# Designing a minibinder against a universal stress protein

A tyrosine on one of the target's helices offers a binder both an aromatic ring to lean against and a hydroxyl group for hydrogen bonding. Beside it lie a hydrophobic strand and the loop leading into that strand. The target is a universal stress protein from Pseudomonadota, and the binder is an 80-residue minibinder.

Target sequence: MFNHLLLSTDGSELADKALPYTIELAKKFGSKITVCSVIDLYPYIGAIEVMPVGMDQWQDEVRKQANVALQHMSERINAAGLSCDTVVEEDAQAWRGLLAAAEKQGCDAIVIASHGRSGMTSAMLGSQTSRVLSHSKLPVLVVR

Starting binder: GDVEVYLPMTDEQFEEFMALAVEDPELAEKVAPVLVDENGKPLKYFIPPALEEDPELFEKVGEISYEEFKELMEVLNSVN

Here is the predicted structure of the unmutated complex.
């Protein structure tokens, strides 16, 4: 149980909420951690007929920002004495990219941070979380 | 922060839980809410805190043992 954790990050402060739980789980169970950032390199490409000028530079910046976020998280995990890998997954849908990374890396649990569910009952789920649960058979920890 | 743990059920475990929900809705409601997706379809996951008081029922509906669940919750509760 919990031999390889997938931690999702978008580079925001929200992802920082999930990190302490991921670290303590990994310490308890001796888990490997993969930190995943899902990026969309082709937004609106289906809606335009030509590649915009500067698209290569914009894609490079998107990749760079994802890698900076991953490096920051991996440094904090390594400082806690834990093993960590990082991946950048390209997908138009964050939930789909996250599940693909978990499968490719052989993760056995997923940790995601989420905003609160204001105005919802505890039995109802947001679309991103419900998509993860609908398409994955792994334990999922949602940190708010 | 708050953490919610979603543990998967097998198809067989889910059928047993849904049968409980039909036969004894008050008991089913006490042990776990029915989780639904955005379209209202039931998910094959549950929130273990509703089952913490009934280890025997927990072993029927979960993929992990009650002891493993207790270890998990000890770790999660240790995080401020």

Every structure and outcome here is a computed prediction, and none comes from measurement.

At the start, the binder's first strand forms backbone hydrogen bonds with target Val140, Val142 and Arg144. Its fourth helix rests against target Tyr21 and Leu25, while several other side chains gather around target Leu133. Each design is compared with the parent sequence, meaning the best one so far, and mutations always refer to the binder.

1. What does p.Leu43Tyr/p.Val75Arg do? Binder Leu43, in a loop, touches target Leu133 and Ser134, while Val75, in the fourth helix, meets target Glu24, Leu25 and Lys28. Predicted affinity is far lower, and the parent sequence stays. The binder can no longer be placed reliably. Both replacements are larger and more polar and may crowd their sites, but their effects cannot be separated.

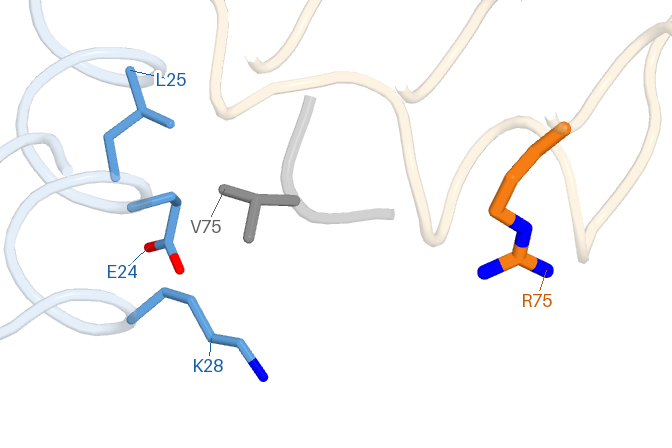
The p.Val75Arg mutation with target Glu24, Leu25 and Lys28, showing the old side chain in gray, the new one in orange and target residues in blue. Each close-up shows one of several predicted models, with close polar atoms joined by dashes; some don't hold up in repeat predictions, and the text doesn't count them.

2. How does p.Leu76Phe fare, at a position in the fourth helix that nestles against target Tyr21, Leu25 and Leu141? The design has much lower predicted affinity and is dropped. The binder sits differently, with the phenylalanine making no lasting target contact. This hollow between helix and strand probably fits a branched leucine better than a broad, rigid ring.

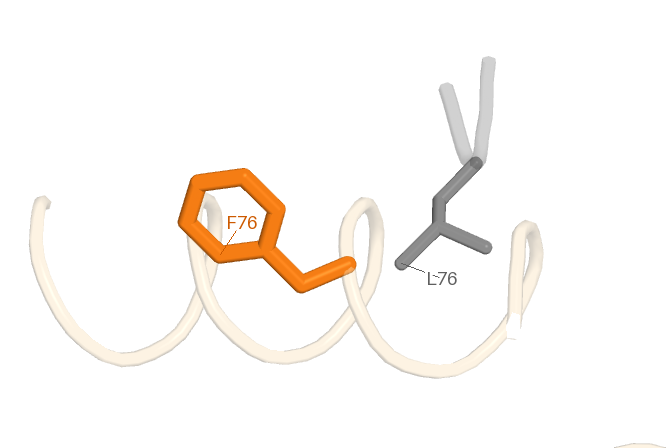
The binder's fourth helix at p.Leu76Phe.

3. What follows from p.Pro49Arg, which replaces a loop proline that has no regular contact with the target? Predicted affinity is higher, and the mutation joins the parent sequence. The arginine also stays off the target, and the salt bridge between binder Glu4 and target Arg144 disappears, so the contacts do not explain the gain. A freer loop, or a positive charge on this acidic binder, might help indirectly.

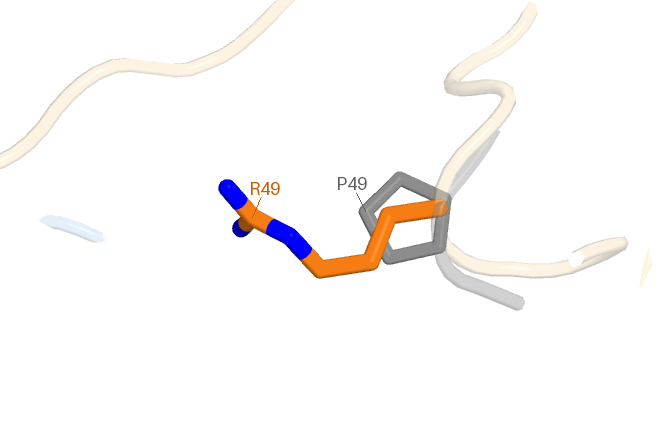
The binder loop position changed by p.Pro49Arg.

4. What happens with p.Glu38Asp/p.Tyr45Ile? Binder Glu38, in a loop, forms a salt bridge with target Arg131. Tyr45, on the binder's second strand, leans on target Leu133 and hydrogen bonds to the backbone of Ser136 and Leu138. The pair gives far lower predicted affinity and is discarded. No dependable binding arrangement emerges. Aspartate has a shorter reach and isoleucine lacks tyrosine's hydroxyl, so either mutation could remove a polar anchor.

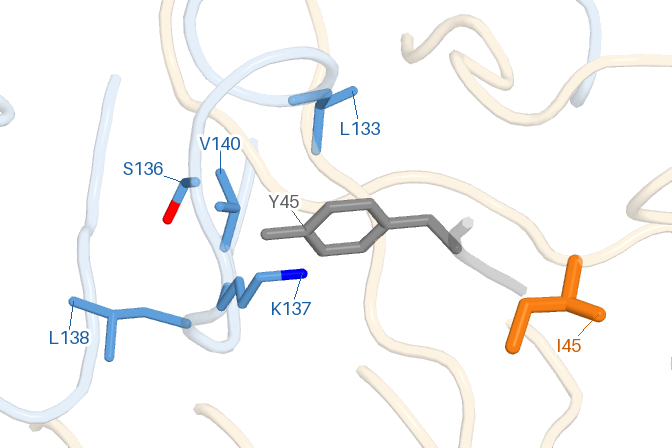
The p.Tyr45Ile mutation with target Leu133, Ser136, Lys137, Leu138 and Val140.

5. How does the complex respond to p.Ile64Val, in a binder loop that touches target Met1? Predicted affinity comes out much lower, so isoleucine stays. The binder shifts, and the valine has no persistent target contact. The missing methyl group may support packing near Met1 or within the binder, though that small contact hardly explains so large an effect.

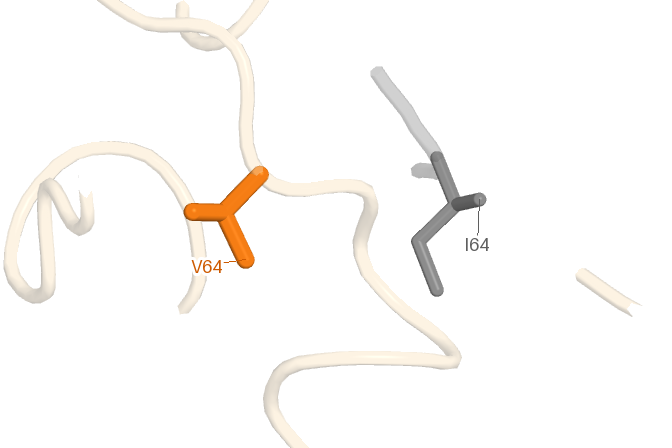
The old and new side chains of p.Ile64Val.

6. What comes of p.Leu43Ile/p.Glu63Ser? Both lie in binder loops, Leu43 against target Leu133 and Ser134, and Glu63 without a regular partner on the target. With far lower predicted affinity, this design is set aside. Its placement is uncertain. Moving a side-chain branch and removing a charge could disturb the loops, but neither mutation can be blamed alone.

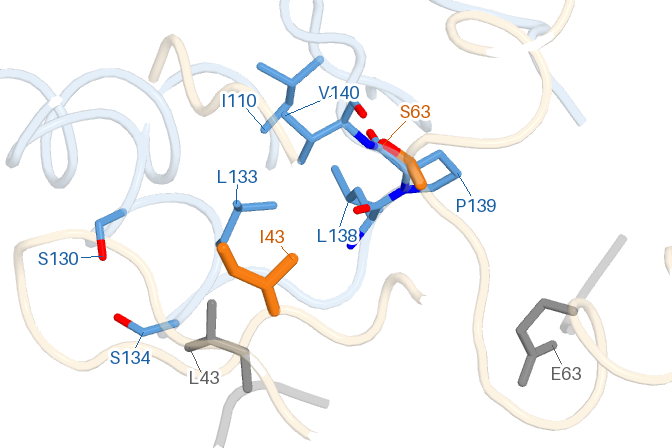
The p.Leu43Ile/p.Glu63Ser mutations, with target residues including Ser130, Leu133, Ser134 and Leu138.

7. Where does p.Leu43Ile/p.Leu72Ile lead? Binder Leu43 touches target Leu133 and Ser134, and Leu72, in the fourth helix, touches target Phe2. Predicted affinity is higher, and both mutations are carried forward. Ile43 keeps the same partners, while Ile72 reaches target Met1 and Phe29 as well as Phe2. Fuller coverage of that hydrophobic patch is a plausible reason, although neither mutation is tested alone. Evidently Ile43 is acceptable in this combination.

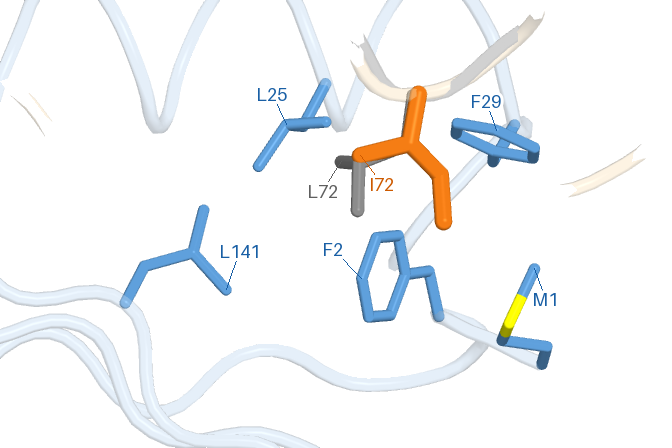
The p.Leu72Ile mutation with target Met1, Phe2, Leu25, Phe29 and Leu141.

8. What is the effect of p.Tyr6Ile? This tyrosine, on the binder's first strand, lies against target Leu133 and Val142 and pairs its backbone with Val140. Predicted affinity is lower, and the parent sequence stands. The binder adopts another position, where Ile6 has no consistent target contact. Isoleucine generally suits strands, but it probably cannot span the surface that the ring covers.

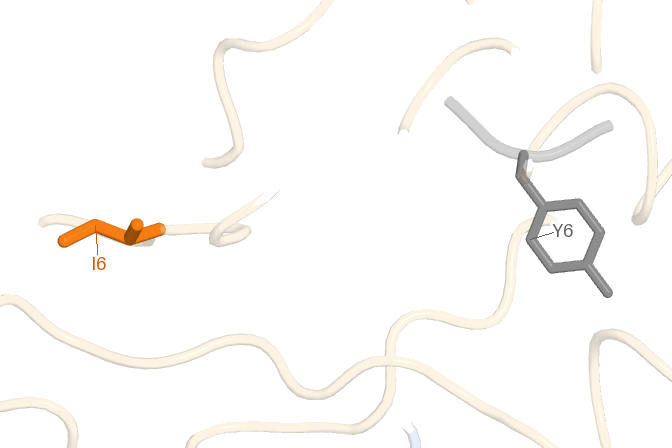
The binder's first strand at p.Tyr6Ile.

9. How does p.Pro8His turn out, given that this first-strand proline rests against target Lys137, Leu138 and Pro139? The result is lower predicted affinity, so proline is retained. Histidine keeps only the contact with Lys137. The compact, nonpolar proline ring seems to match this target loop better than a larger, polar side chain does.

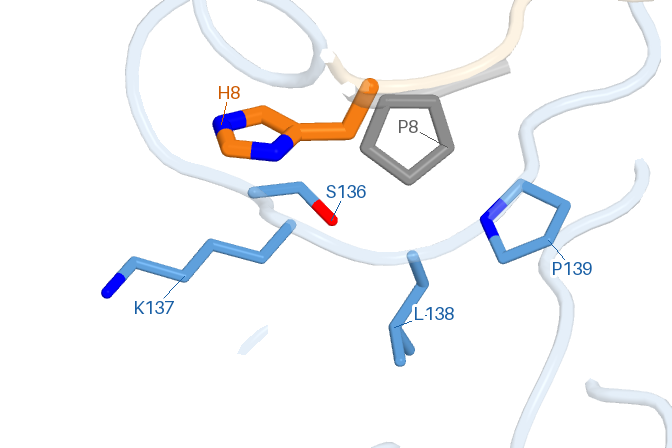
The p.Pro8His mutation with target Ser136, Lys137, Leu138 and Pro139.

10. What about p.Val31Ser, at a position in the binder's second helix with no sustained target contact? Predicted affinity is far lower, and the mutation is rejected. The prediction settles on no clear complex. No direct contact accounts for this, but a small polar residue may weaken hydrophobic packing within the binder's own fold.

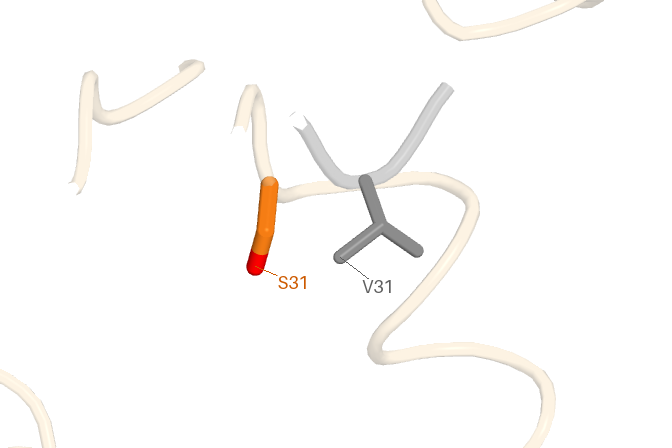
The binder's second helix at p.Val31Ser.

11. What does p.Glu63Ser do by itself, replacing a loop glutamate that has no regular target partner? Predicted affinity is about the same, and the parent sequence is kept. Serine does not engage the target either. Elsewhere, binder Asp2 gains contact with target Ser118, and binder Val5 with target Leu141, without evident benefit. Since Ile43 is already present, the pairing from design 6 appears tolerable when Ile72 accompanies it.

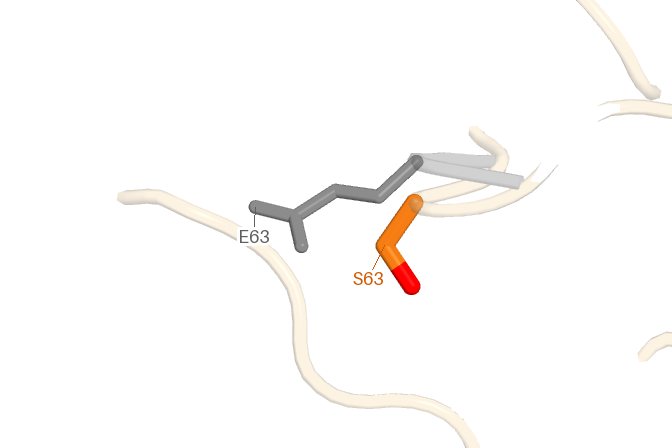
The binder loop position changed by p.Glu63Ser.

12. How does p.Pro48Ala play out, at a loop proline that neighbors binder Arg49 and makes no lasting target contact? This design has higher predicted affinity and becomes the parent sequence. Alanine likewise stays off the target, so the contacts offer no explanation. Removing proline's backbone constraint might let the nearby strand carrying binder Tyr45 settle more comfortably.

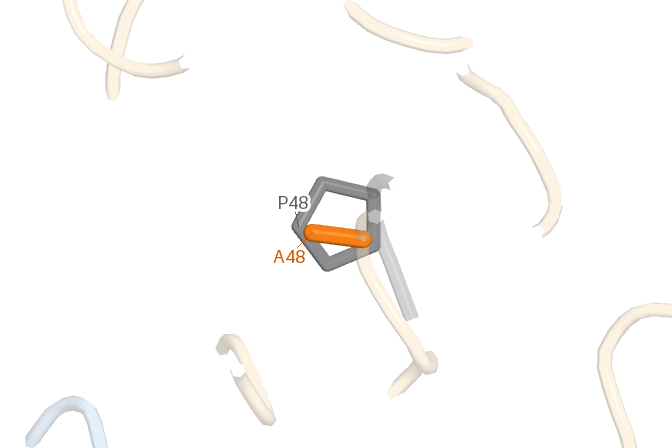
The old and new side chains of p.Pro48Ala.

13. What results from p.Gly1Ser, where the binder's first residue hydrogen bonds through its backbone to target Tyr21? Predicted affinity is essentially unchanged, and glycine stays. Serine preserves the hydrogen bond and also rests against the tyrosine. A small added contact at a chain end, which is often mobile, probably contributes little.

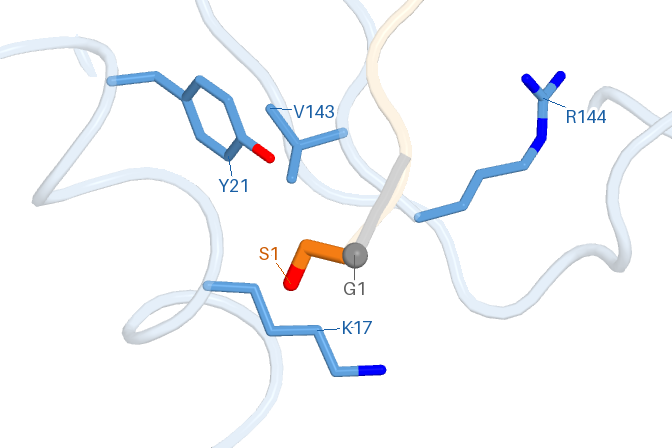
The p.Gly1Ser mutation with target Lys17, Tyr21, Val143 and Arg144.

14. How does p.Tyr6Ile behave in the current parent sequence? Binder Tyr6 now touches target Leu125, Leu133, Val140 and Val142, and still pairs its backbone with Val140. Predicted affinity is far lower, so tyrosine remains. The variant finds no convincing position on the target. The loss is larger than in design 8, perhaps because the ring now covers a wider hydrophobic surface.

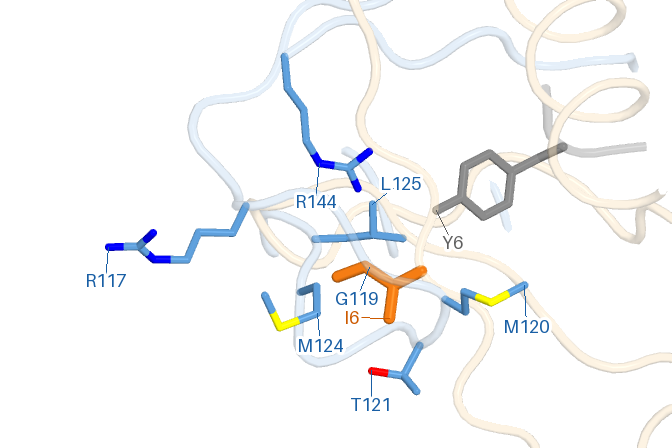
The p.Tyr6Ile mutation, with target residues including Met120, Thr121, Met124 and Leu125.

15. What does p.Glu63Ser bring now that Ala48 is present, with the loop glutamate still lacking a regular target partner? There is no appreciable change in predicted affinity, and the mutation is not adopted. Ser63 remains unengaged, while binder Pro33 picks up contact with target Thr121, and binder Ile64 regains contact with target Met1. As in design 11, extra contacts elsewhere need not improve the prediction.

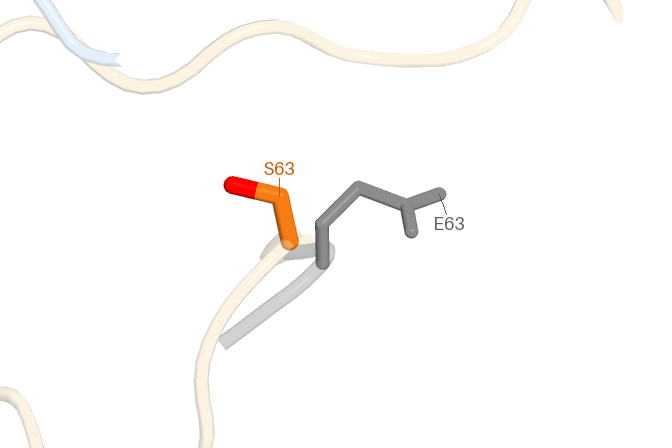
The old and new side chains of p.Glu63Ser.

16. What does the combination p.Gly1Ser/p.Tyr6Ile produce? Binder Gly1 hydrogen bonds to target Tyr21, and binder Tyr6 covers target Leu125, Leu133, Val140 and Val142. Predicted affinity ends up much lower, and neither mutation is kept. The complex is too uncertain for contacts to be assigned. Designs 13 and 14 test each mutation alone in this same parent sequence, and point to the loss of tyrosine as the likely cause.

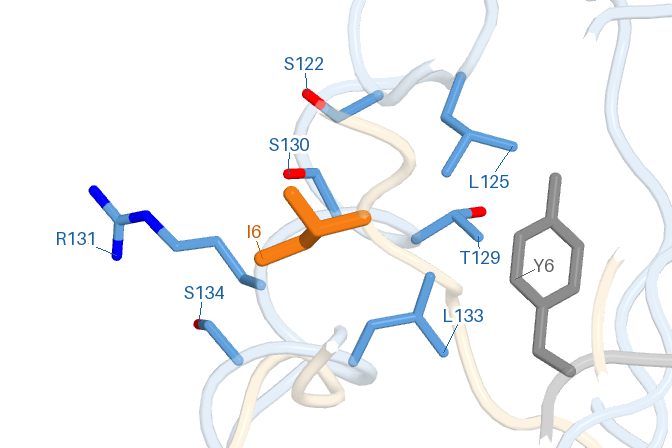
The p.Tyr6Ile mutation, with target residues including Leu125, Ser130, Arg131 and Leu133.

17. What happens when p.Tyr6Lys replaces the ring that lies across target Leu125, Leu133, Val140 and Val142? Far lower predicted affinity follows, leaving the parent sequence in place. The binder docks differently, and lysine makes no stable target contact. Its slender, charged side chain is probably ill suited to this nonpolar patch. Together with the isoleucine results, this suggests that neither length nor hydrophobicity alone substitutes for tyrosine.

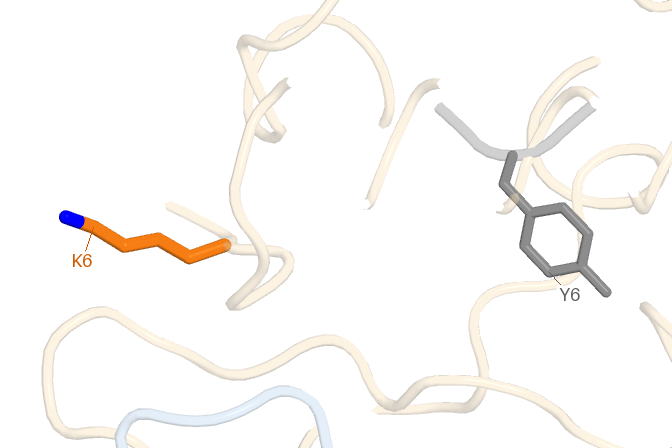
The binder's first strand at p.Tyr6Lys.

The best overall is design 12, which carries p.Leu43Ile/p.Pro48Ala/p.Pro49Arg/p.Leu72Ile. Its predicted affinity is far higher than that of the starting binder, and its interface is modelled with confidence.

Final binder: GDVEVYLPMTDEQFEEFMALAVEDPELAEKVAPVLVDENGKPIKYFIARALEEDPELFEKVGEISYEEFKEIMEVLNSVN

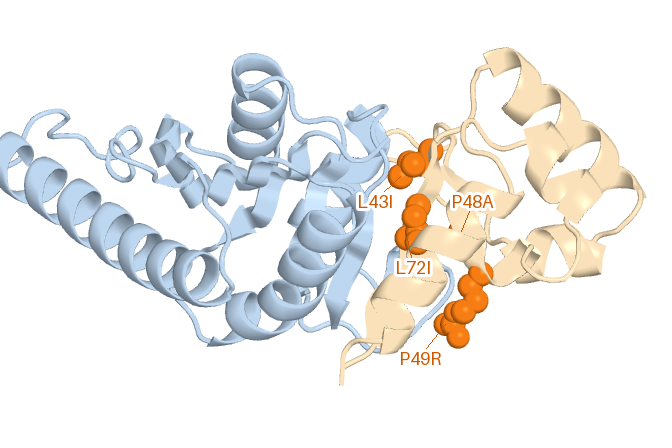
The whole final complex, with the target in pale blue, the binder in pale orange and the side chains that differ from the start as orange spheres.

Against this target, the predictions favor a binder strand whose Asp2, Glu4 and Tyr6 pair through their backbones with target Arg144, Val142 and Val140. On that strand, they favor a broad tyrosine ring at position 6 over the patch around target Leu133, and a compact proline at 8 against target Lys137 to Pro139. Nearby, binder Ile43 supplies aliphatic contact, Tyr45 hydrogen bonds to the target loop, and Glu38 pairs with target Arg131, although these positions are only ever mutated alongside another.

On the binder's fourth helix, the favored side chains are branched and aliphatic: Ile72 against target Met1, Phe2 and Phe29, and binder Val75, Leu76 and Val79 along the target helix bearing Tyr21 and Leu25. Away from the interface, the predictions prefer alanine and arginine to the prolines at binder positions 48 and 49, favor keeping Val31 and Ile64, and are indifferent to serine added singly at 1 or 63. They argue against isoleucine or lysine at 6, histidine at 8 and phenylalanine at 76, where the shape of a side chain appears to matter along with its hydrophobicity.